Mutating an antibody Fv against a bacterial GNAT family N-acetyltransferase

The target was a bacterial GNAT family N-acetyltransferase: HHIIVNEIDEKIISSCVCVIIPNLTRNARSYAFIENVVTHADYRGMGYASECLNFAGEIAKKENCYKMMLLTGSKDESTLNFYKNAGYNCADKTAFIQWIK

The starting Fv, numbered sequentially along each chain, was: VH: QVQLKESGPGILQPSQTLSLTCSFSGFPNPSNFGVISWIRQPSGKGLEWLAHILSPGSKFYNPSLKSRLKISKDTSNNQVFLKITSVDTADTATYYCVQLPEDYWGQGTSVTVSS VL: DIVLTQSPGSLAVSLGQRATISCRASESLSDDGNNYVHWYQQKPGQPPKLLIYRASKRASGIPDRFSGSGSRTDFTLTINPVEADDVATYYCQQRLNLPLTFGAGTKLEIK

Predicted starting complex, target first:
């Protein structure tokens, strides 16, 4: 697990989590799962979330990952466009969720 | 206290490269300025975001001009630079540097690309 | 890109009356309980000055006759009462996603 943060004056202003998952297929190459992309309201619209994702990309490359993936609970077009512009597509896979009480 | 000042060539001819400098001062920690952004405004018209650079060095560009823009910084001299290649008359505008999120604006520098 | 449409393009208001300026976004600007629109005032020969951030919060030193409201795609700047010093062009800006985008502006005049 890798916790990626951006910090200004000892305050965390954006973060994400990069999880490296082992894999037996694809020549035993791992893949990365991105979670908890968050940016402080005062720092939105400035690219900090993109910076966290770019750093996660560097970690994934260093770990020889063949893909990076994420899920979002947002249905808003602006959030979806943010991830599409970051190079993630939402067409190649279908996600299913089962909540456990 | 926080101050930003733009400087540039004033007048260019088409096809030249526009070089702009933003000099900043008054930050408690100059190496951690947050974001320095470039925004331009043609005379009598609206505002257009061009690019910005984050303190750690990450750079972001308006996609409509990305192939022509280069932003960089020199933290030892408290300066941020913007270059716009292959200018034409549509690049005539007042250019502002802006510190975010605190929203400090420079006075702007006028640039005219004459034919 | 998120398009911001301001209306009206210009308006003339009597001193002491209310001015209302609209900004409509092509996508929702609401997220995490916040609305990511800012309002600026610009007088000739000067840089823009921040009035309202995140739809409804006044910037430091801004009098409370300036107020902002709205959510999702529809936002309003209200100036009440209008004073002579308020003659300016007003812009909305979205701060949700890059590229940062602005409305085309609304020119306020005193009639």
């Amino acid at each position: 697990h890798h916790i990626i943060v951006n910090e200004i004056d000892e305050k965390i202003i954006s973060s994400c989590v990069c999880v490296i998952i082992p894999n037996l297929t694809r020549n035993a190459r791992s893949y990365a799962f991105i979670e908890n992309v968050v940016t402080h309201a005062d720092y939105r619209g400035m690219g900090y979330a993109s910076e966290c994702l770019n750093f996660a990309g560097e970690i994934a490359k260093k770990e020889n990952c063949y893909k990076m993936m994420l899920l979002t609970g947002s249905k808003d077009e602006s959030t979806l466009n943010f991830y599409k512009n970051a190079g993630y597509n939402c067409a190649d896979k279908t996600a299913f969720i089962q909540w456990i009480k | 206290q926080v101050q930003l000042k733009e400087s540039g060539p004033g007048i260019l001819q088409p096809s030249q490269t526009l070089s702009l400098t933003c000099s900043f001062s008054g930050f408690p920690n100059p190496s951690n300025f947050g974001v320095i952004s470039w925004i331009r405004q043609p005379s009598g018209k609206g505002l257009e975001w061009l690019a910005h650079i984050l303190s750690p060095g990450s750079k972001f560009y308006n996609p409509s001009l990305k192939s022509r823009l280069k932003i960089s910084k020199d933290t030892s001299n408290n300066q941020v630079f913007l270059k716009i290649t292959s200018v034409d008359t549509a690049d005539t505008a007042t250019y502002y540097c802006v510190q975010l999120p605190e929203d400090y604006w420079g006075q702007g520098t006028s640039v005219t690309v004459s034919s | 890109d998120i398009v911001l449409t301001q209306s009206p393009g210009s308006l003339a208001v009597s001193l002491g009356q209310r001015a209302t300026i609209s900004c409509r976004a092509s996508e929702s600007l609401s997220d995490d309980g916040n609305n990511y629109v800012h309002w600026y005032q610009q007088k000739p020969g000067q840089p823009p000055k921040l009035l309202i951030y995140r739809a409804s919060k006044r910037a430091s030193g801004i009098p409370d006759r300036f107020s902002g409201s709205g959510s999702r795609t529809d936002f309003t700047l209200t100036i009440n009462p209008v004073e002579a010093d308020d003659v300016a062009t007003y812009y909305c800006q979205q701060r949700l996603n890059l590229p940062l985008t602005f409305g085309a502006g609304t020119k306020l005049e005193i009639k």

All structures and binding effects described here were inferred by computation, and none was measured.

Following light Asn34→Thr and light Leu100→Tyr, predicted binding to the target was greatly reduced. In the starting design, which served as the template, light Asn34 in CDR-L1 only grazed target Ala41, while light Leu100 in CDR-L3 lay against target Gly45. The mutant could not be placed reliably. A tyrosine may be too bulky so close to the target backbone, but the two mutations were not separated.

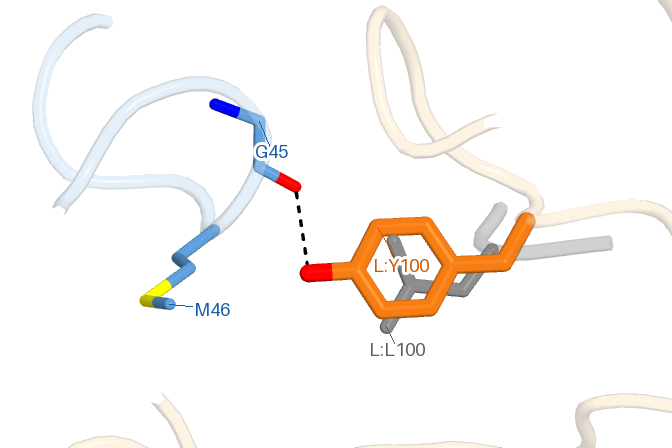
Light Leu100→Tyr beside target Gly45 and Met46, with the old side chain gray, the new one orange and target residues blue. Here and below, any dashes link polar atoms that lie close in one sampled model; the text goes by what most predictions agree on, which may be fewer bonds.

For the light Arg95→Asp mutant, the interface was predicted to bind far worse. This CDR-L3 arginine had made a main-chain hydrogen bond to the backbone of target Gly45, and the mutant had no dependable pose. Aspartate offers the same backbone, so that contact does not explain the loss; perhaps reversing the charge disturbed the loop.

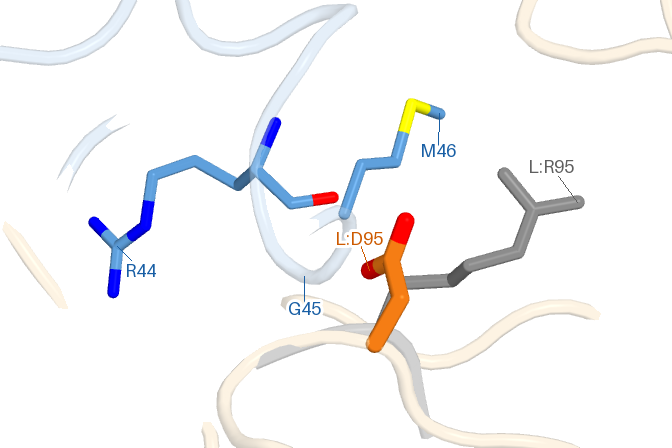
Light Arg95→Asp, overlaid on the template's pose, with target Arg44, Gly45 and Met46.

When it came to light Tyr36→Glu with light Arg95→Asn, computed binding got much worse. The CDR-L1 tyrosine had rested on target Ala41 and Arg44, next to where light Arg95 bonded to target Gly45. No convincing complex emerged. Glutamate might in principle pair with target Arg44, but it lacks the ring's broad packing surface, and either mutation could have done the damage.

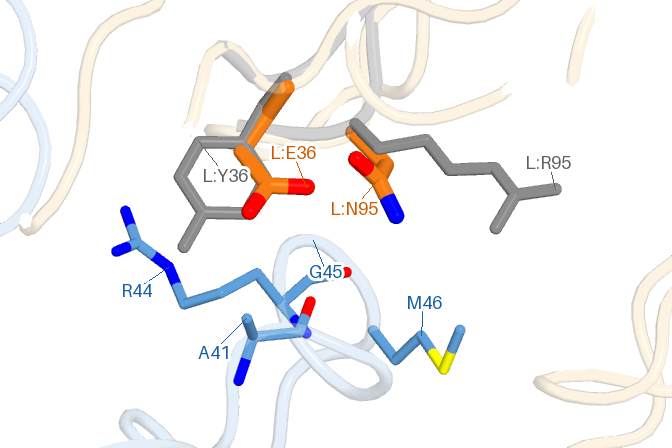
Light Arg95→Asn and Tyr36→Glu, overlaid on the template's pose, with target Ala41, Arg44, Gly45 and Met46.

Introduced together, heavy Leu100→Trp and light Ser28→Glu gave a predicted affinity that was essentially conserved. The tryptophan in CDR-H3 leaned on target Met46 as the leucine had. In CDR-L1, the serine had only brushed target Ser78; the glutamate bonded to it through its own backbone but brought a negative charge near target Asp76. Those effects may have cancelled, and neither mutation was kept.

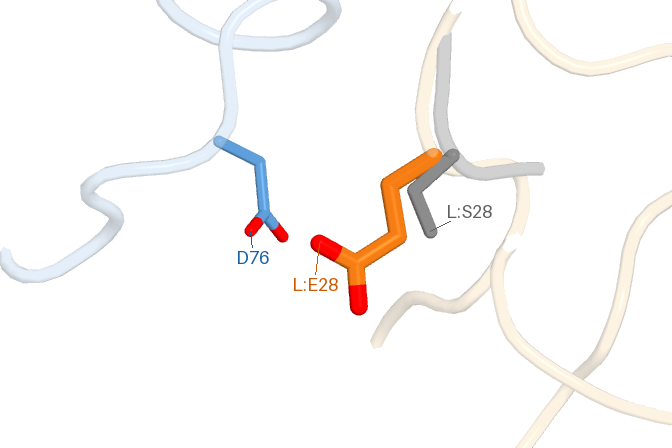
Light Ser28→Glu with target Asp76.

Modelled engagement of the target by the light Asp31→Val, light Arg54→Ile mutant waned. Light Asp31 in CDR-L1 had formed a salt bridge with target Arg44, and light Arg54 in CDR-L2 had formed another with target Asp42 while touching Ala41. The mutant's placement was uncertain, but hydrophobic side chains can supply neither ion pair, which probably accounted for the decline.

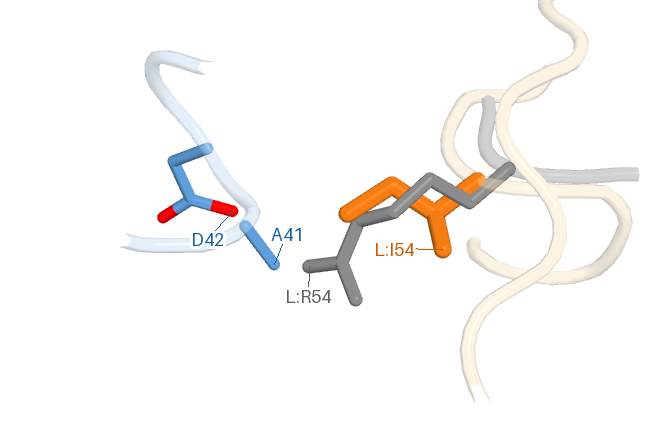
Light Arg54→Ile with target Ala41 and Asp42.

Following light Tyr36→Val alone, predicted binding was reduced. Where the tyrosine had covered target Ala41 and Arg44, the valine scarcely reached Arg44. This single mutation suggested that the ring's reach mattered, and that a small hydrophobic group could not stand in for it.

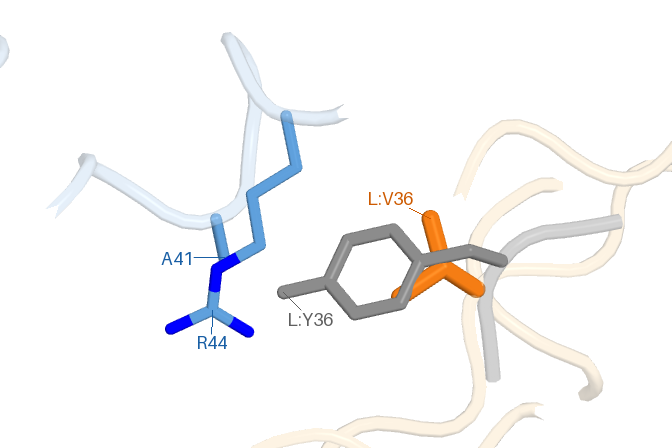
Light Tyr36→Val with target Ala41 and Arg44.

For the light Leu100→Ile mutant, the interface was computed to bind about as before. The leucine's packing against target Gly45 dwindled to a glancing contact with isoleucine. The position apparently tolerated a reshaped aliphatic side chain of the same size, and leucine stayed.

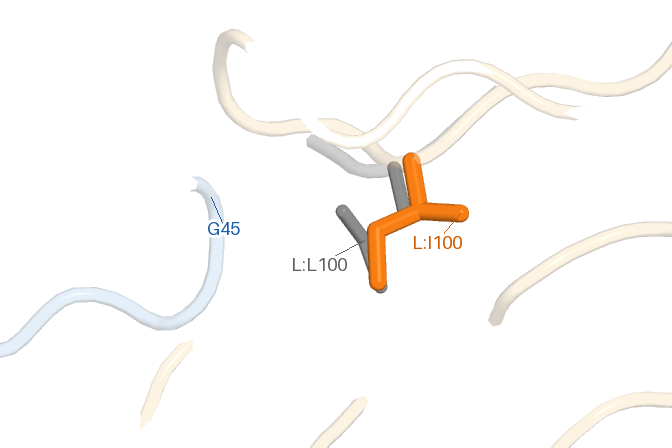
Light Leu100→Ile with target Gly45.

With heavy Val35→Gly, expected binding stayed roughly where it was. The CDR-H1 valine had sat against target Met46 and Tyr48, whereas glycine only skimmed Met46. Heavy Leu54 picked up a contact with that methionine, which may have compensated. The template was unchanged.

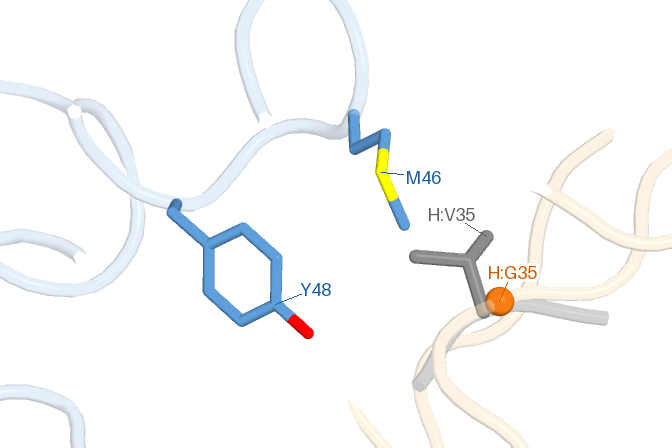
Heavy Val35→Gly with target Met46 and Tyr48.

Introduced into the template, light Asp31→Gly and light Arg54→Asp gave a compromised predicted affinity. The original side chains had paired with target Arg44 and Asp42, and the mutant had no trustworthy pose. Glycine removed one partner, and aspartate would put a like charge opposite target Asp42; either could have been responsible.

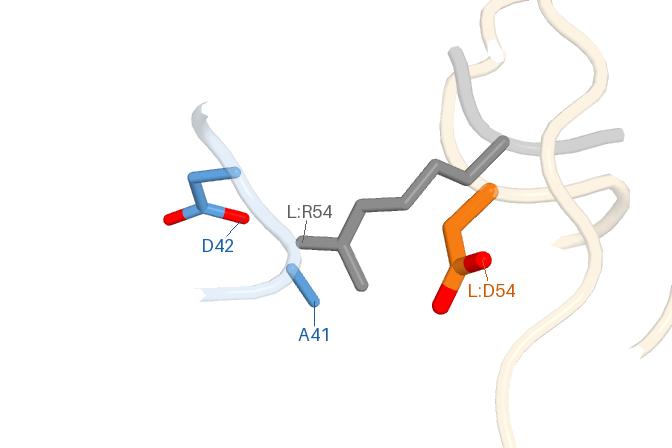
Light Arg54→Asp with target Ala41 and Asp42.

Modelled engagement of the target by the light Leu96→Lys mutant intensified. The CDR-L3 leucine had lain against target Ser78. The lysine instead formed a salt bridge with target Asp76, and its backbone hydrogen-bonded to target Arg44. Nearby, light Ile2 gained contact with target Ser78, light Asn97 lost its bond to that serine's backbone, and light Glu27 came up against the like-charged target Asp76. A long cationic side chain plausibly suited this acidic stretch of the target well enough to outweigh those costs. This mutant became the template.

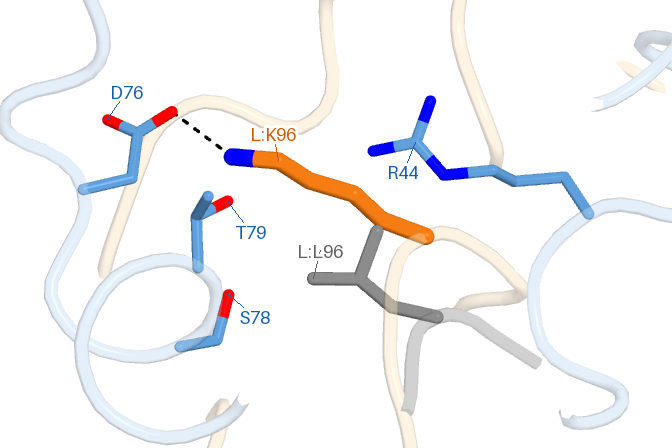
Light Leu96→Lys with target Arg44, Asp76, Ser78 and Thr79.

Following heavy Pro101→Lys and light Leu98→Ile, predicted binding was nearly unaltered. The CDR-H3 proline had contacted target Tyr43, and the lysine spread across target Asp42, Tyr43 and Met46, though without a salt bridge. In CDR-L3, isoleucine met target Gly45 just as leucine had. Touching more of the target brought no evident benefit, and the pair was dropped.

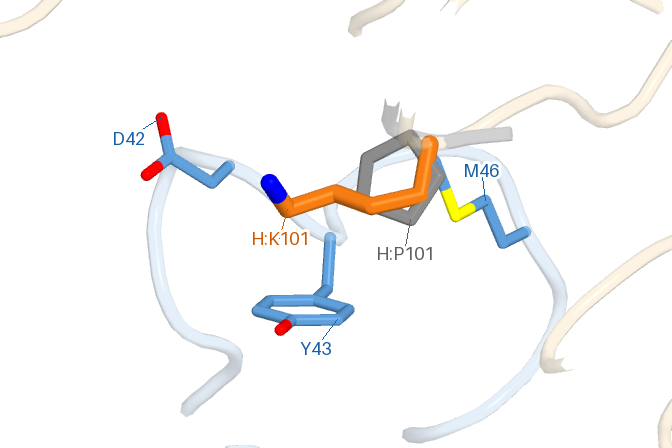
Heavy Pro101→Lys with target Asp42, Tyr43 and Met46.

For the light Arg54→Ala, light Leu98→Tyr mutant, the interface was predicted to bind far worse. Alanine could not keep the arginine's salt bridge to target Asp42, and tyrosine may have crowded target Gly45, where the leucine had fitted. With no reliable pose, the two effects could not be told apart.

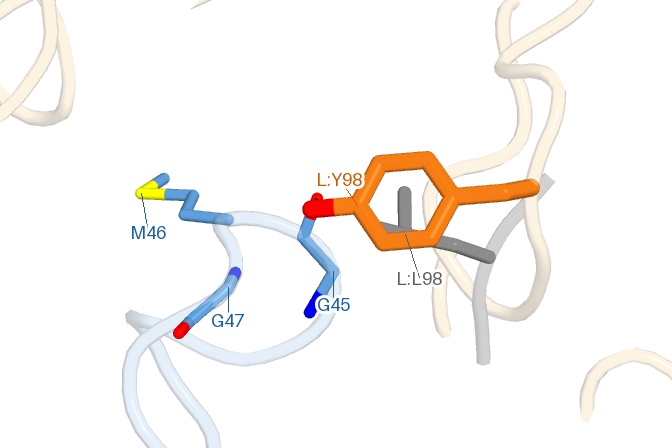
Light Leu98→Tyr with target Gly45, Met46 and Gly47.

When it came to heavy Val35→Thr with light Tyr53→Pro, computed binding got better. Threonine, similar in shape to valine, kept the packing on target Met46 and hydrogen-bonded to Tyr48. The backbone of heavy Gly34 also bonded to that tyrosine, while heavy Leu54 and Pro56 gained contacts with target Met46 and Glu51, respectively. Light position 53, in the framework, had no consistent contact before or after. The threonine offered the readier explanation but was not tested alone. Both mutations entered the template.

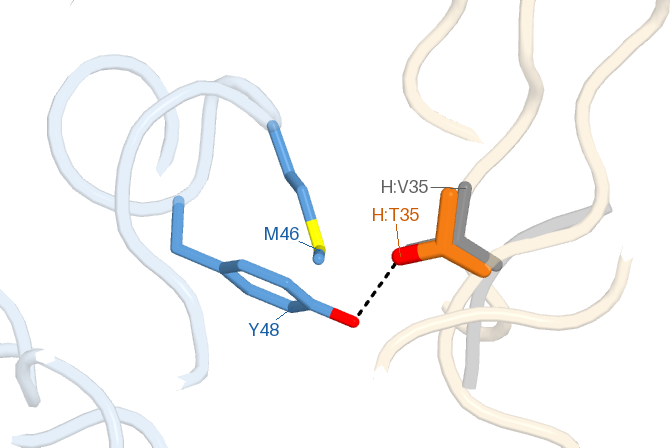
Heavy Val35→Thr with target Met46 and Tyr48.

Introduced together, heavy Phe60→Ile and light Tyr36→Arg gave a severely compromised predicted affinity. The CDR-H2 phenylalanine had lain over target Gly47 and Ser50, whereas isoleucine merely grazed Met46 and Gly47. The new arginine pressed against target Arg44, charge against like charge, and heavy Asn32 lost its bond to target Asp9. Lost packing and repulsion probably both contributed.

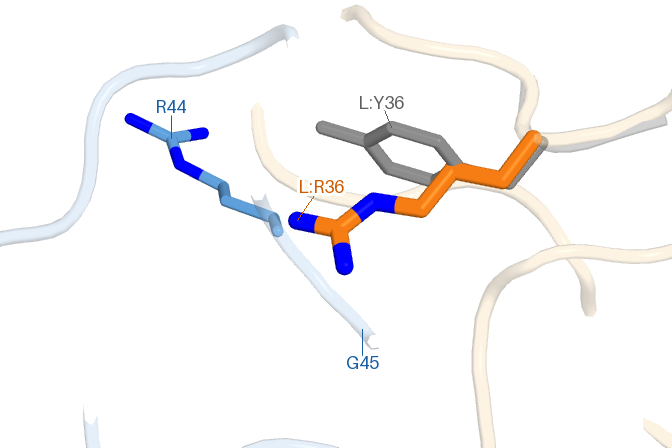
Light Tyr36→Arg with target Arg44 and Gly45, the template overlaid on the mutant's pose.

Modelled engagement by the heavy Pro30→Ser mutant persisted much as it was. Neither residue at this CDR-H1 position stayed in touch with the target, and proline was retained.

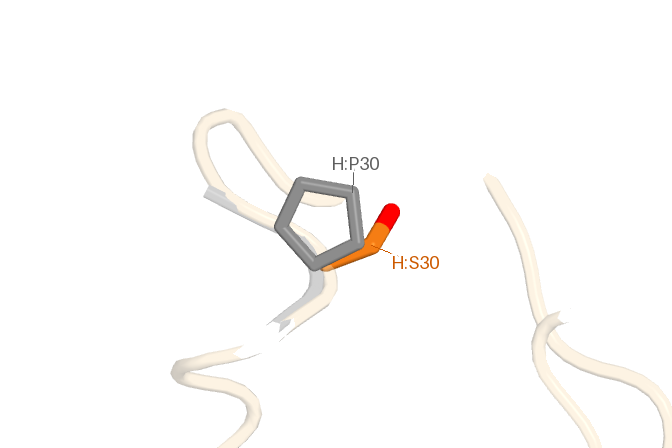
Heavy Pro30→Ser, with no target residue near enough to draw.

Following heavy Asn32→Gln, predicted binding was essentially unaltered. Both CDR-H1 amides touched target Ile8 and hydrogen-bonded to Asp9, the glutamine to its backbone. The extra length seemed to add nothing, and asparagine stayed.

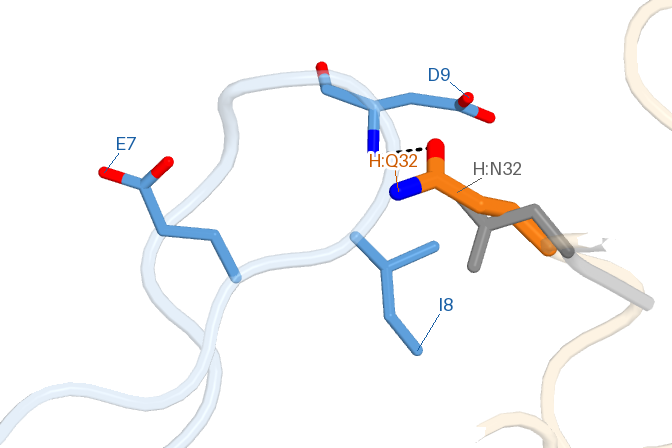
Heavy Asn32→Gln with target Glu7, Ile8 and Asp9.

For the heavy Pro56→Ser mutant, the interface was computed to bind better. The CDR-H2 proline had simply rested against Glu51 on a target helix; serine hydrogen-bonded to it, and heavy His52 gained a bond to the backbone of target Gly45. A small donor presumably suited the carboxylate better than a nonpolar ring. The serine joined the template.

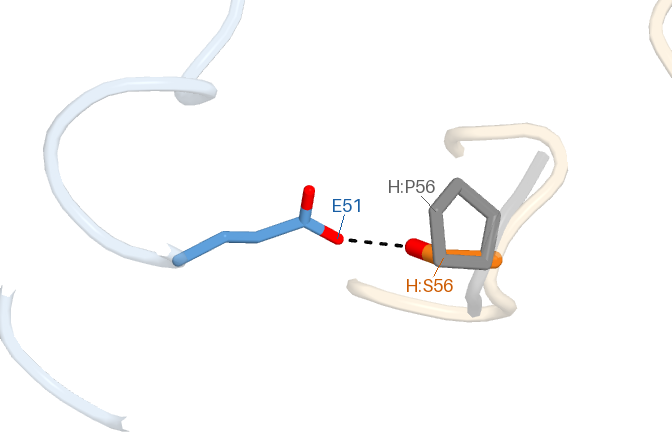
Heavy Pro56→Ser with target Glu51.

With heavy Phe60→Ala, expected binding got much worse. The ring's contacts with target Gly47 and Ser50 vanished, as did the bond from heavy Thr35 to target Tyr48. Glycine leaves the backbone exposed, and a flat aromatic face appeared well suited to cover it.

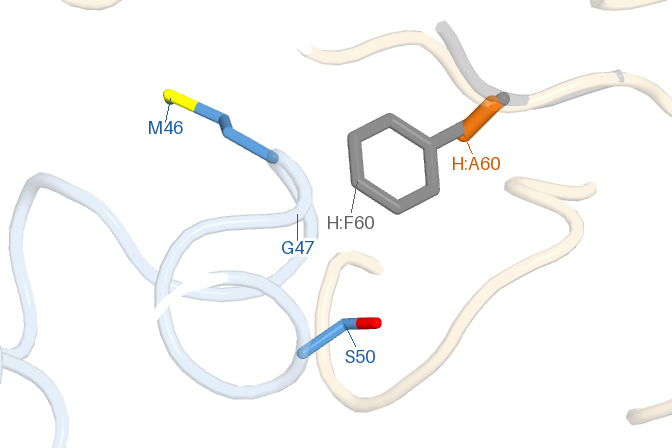
Heavy Phe60→Ala with target Met46, Gly47 and Ser50.

The best design carried heavy Val35→Thr and Pro56→Ser with light Tyr53→Pro and Leu96→Lys. It had a confidently modelled interface and was predicted to bind far better than the start. Its sequence was: VH: QVQLKESGPGILQPSQTLSLTCSFSGFPNPSNFGTISWIRQPSGKGLEWLAHILSSGSKFYNPSLKSRLKISKDTSNNQVFLKITSVDTADTATYYCVQLPEDYWGQGTSVTVSS VL: DIVLTQSPGSLAVSLGQRATISCRASESLSDDGNNYVHWYQQKPGQPPKLLIPRASKRASGIPDRFSGSGSRTDFTLTINPVEADDVATYYCQQRKNLPLTFGAGTKLEIK

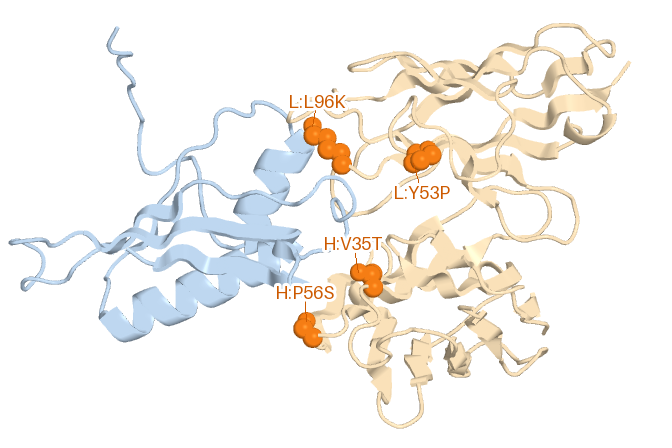
The final complex, with the target pale blue, the binder pale orange and the mutated side chains as orange spheres.

Overall, the predictions favored a binder that surrounded the target's Ala41 to Gly47 loop. They favored aromatic rings at heavy 60 and light 36, aliphatic side chains at light 98 and 100 against target Gly45, and hydrophobic packing from heavy 54 and 100 around target Met46. Charges were best made complementary, with light Asp31, Arg54 and Lys96 facing target Arg44, Asp42 and Asp76. Small hydroxyl residues suited heavy 56 and 58 beside target Glu51, and probably heavy 35 beside target Tyr48. The predictions argued against shrinking either ring or reversing the charge of light Arg95 and, from paired mutations only, against removing the salt bridges at light 31 and 54, setting arginine against target Arg44, or crowding target Gly45 with tyrosine.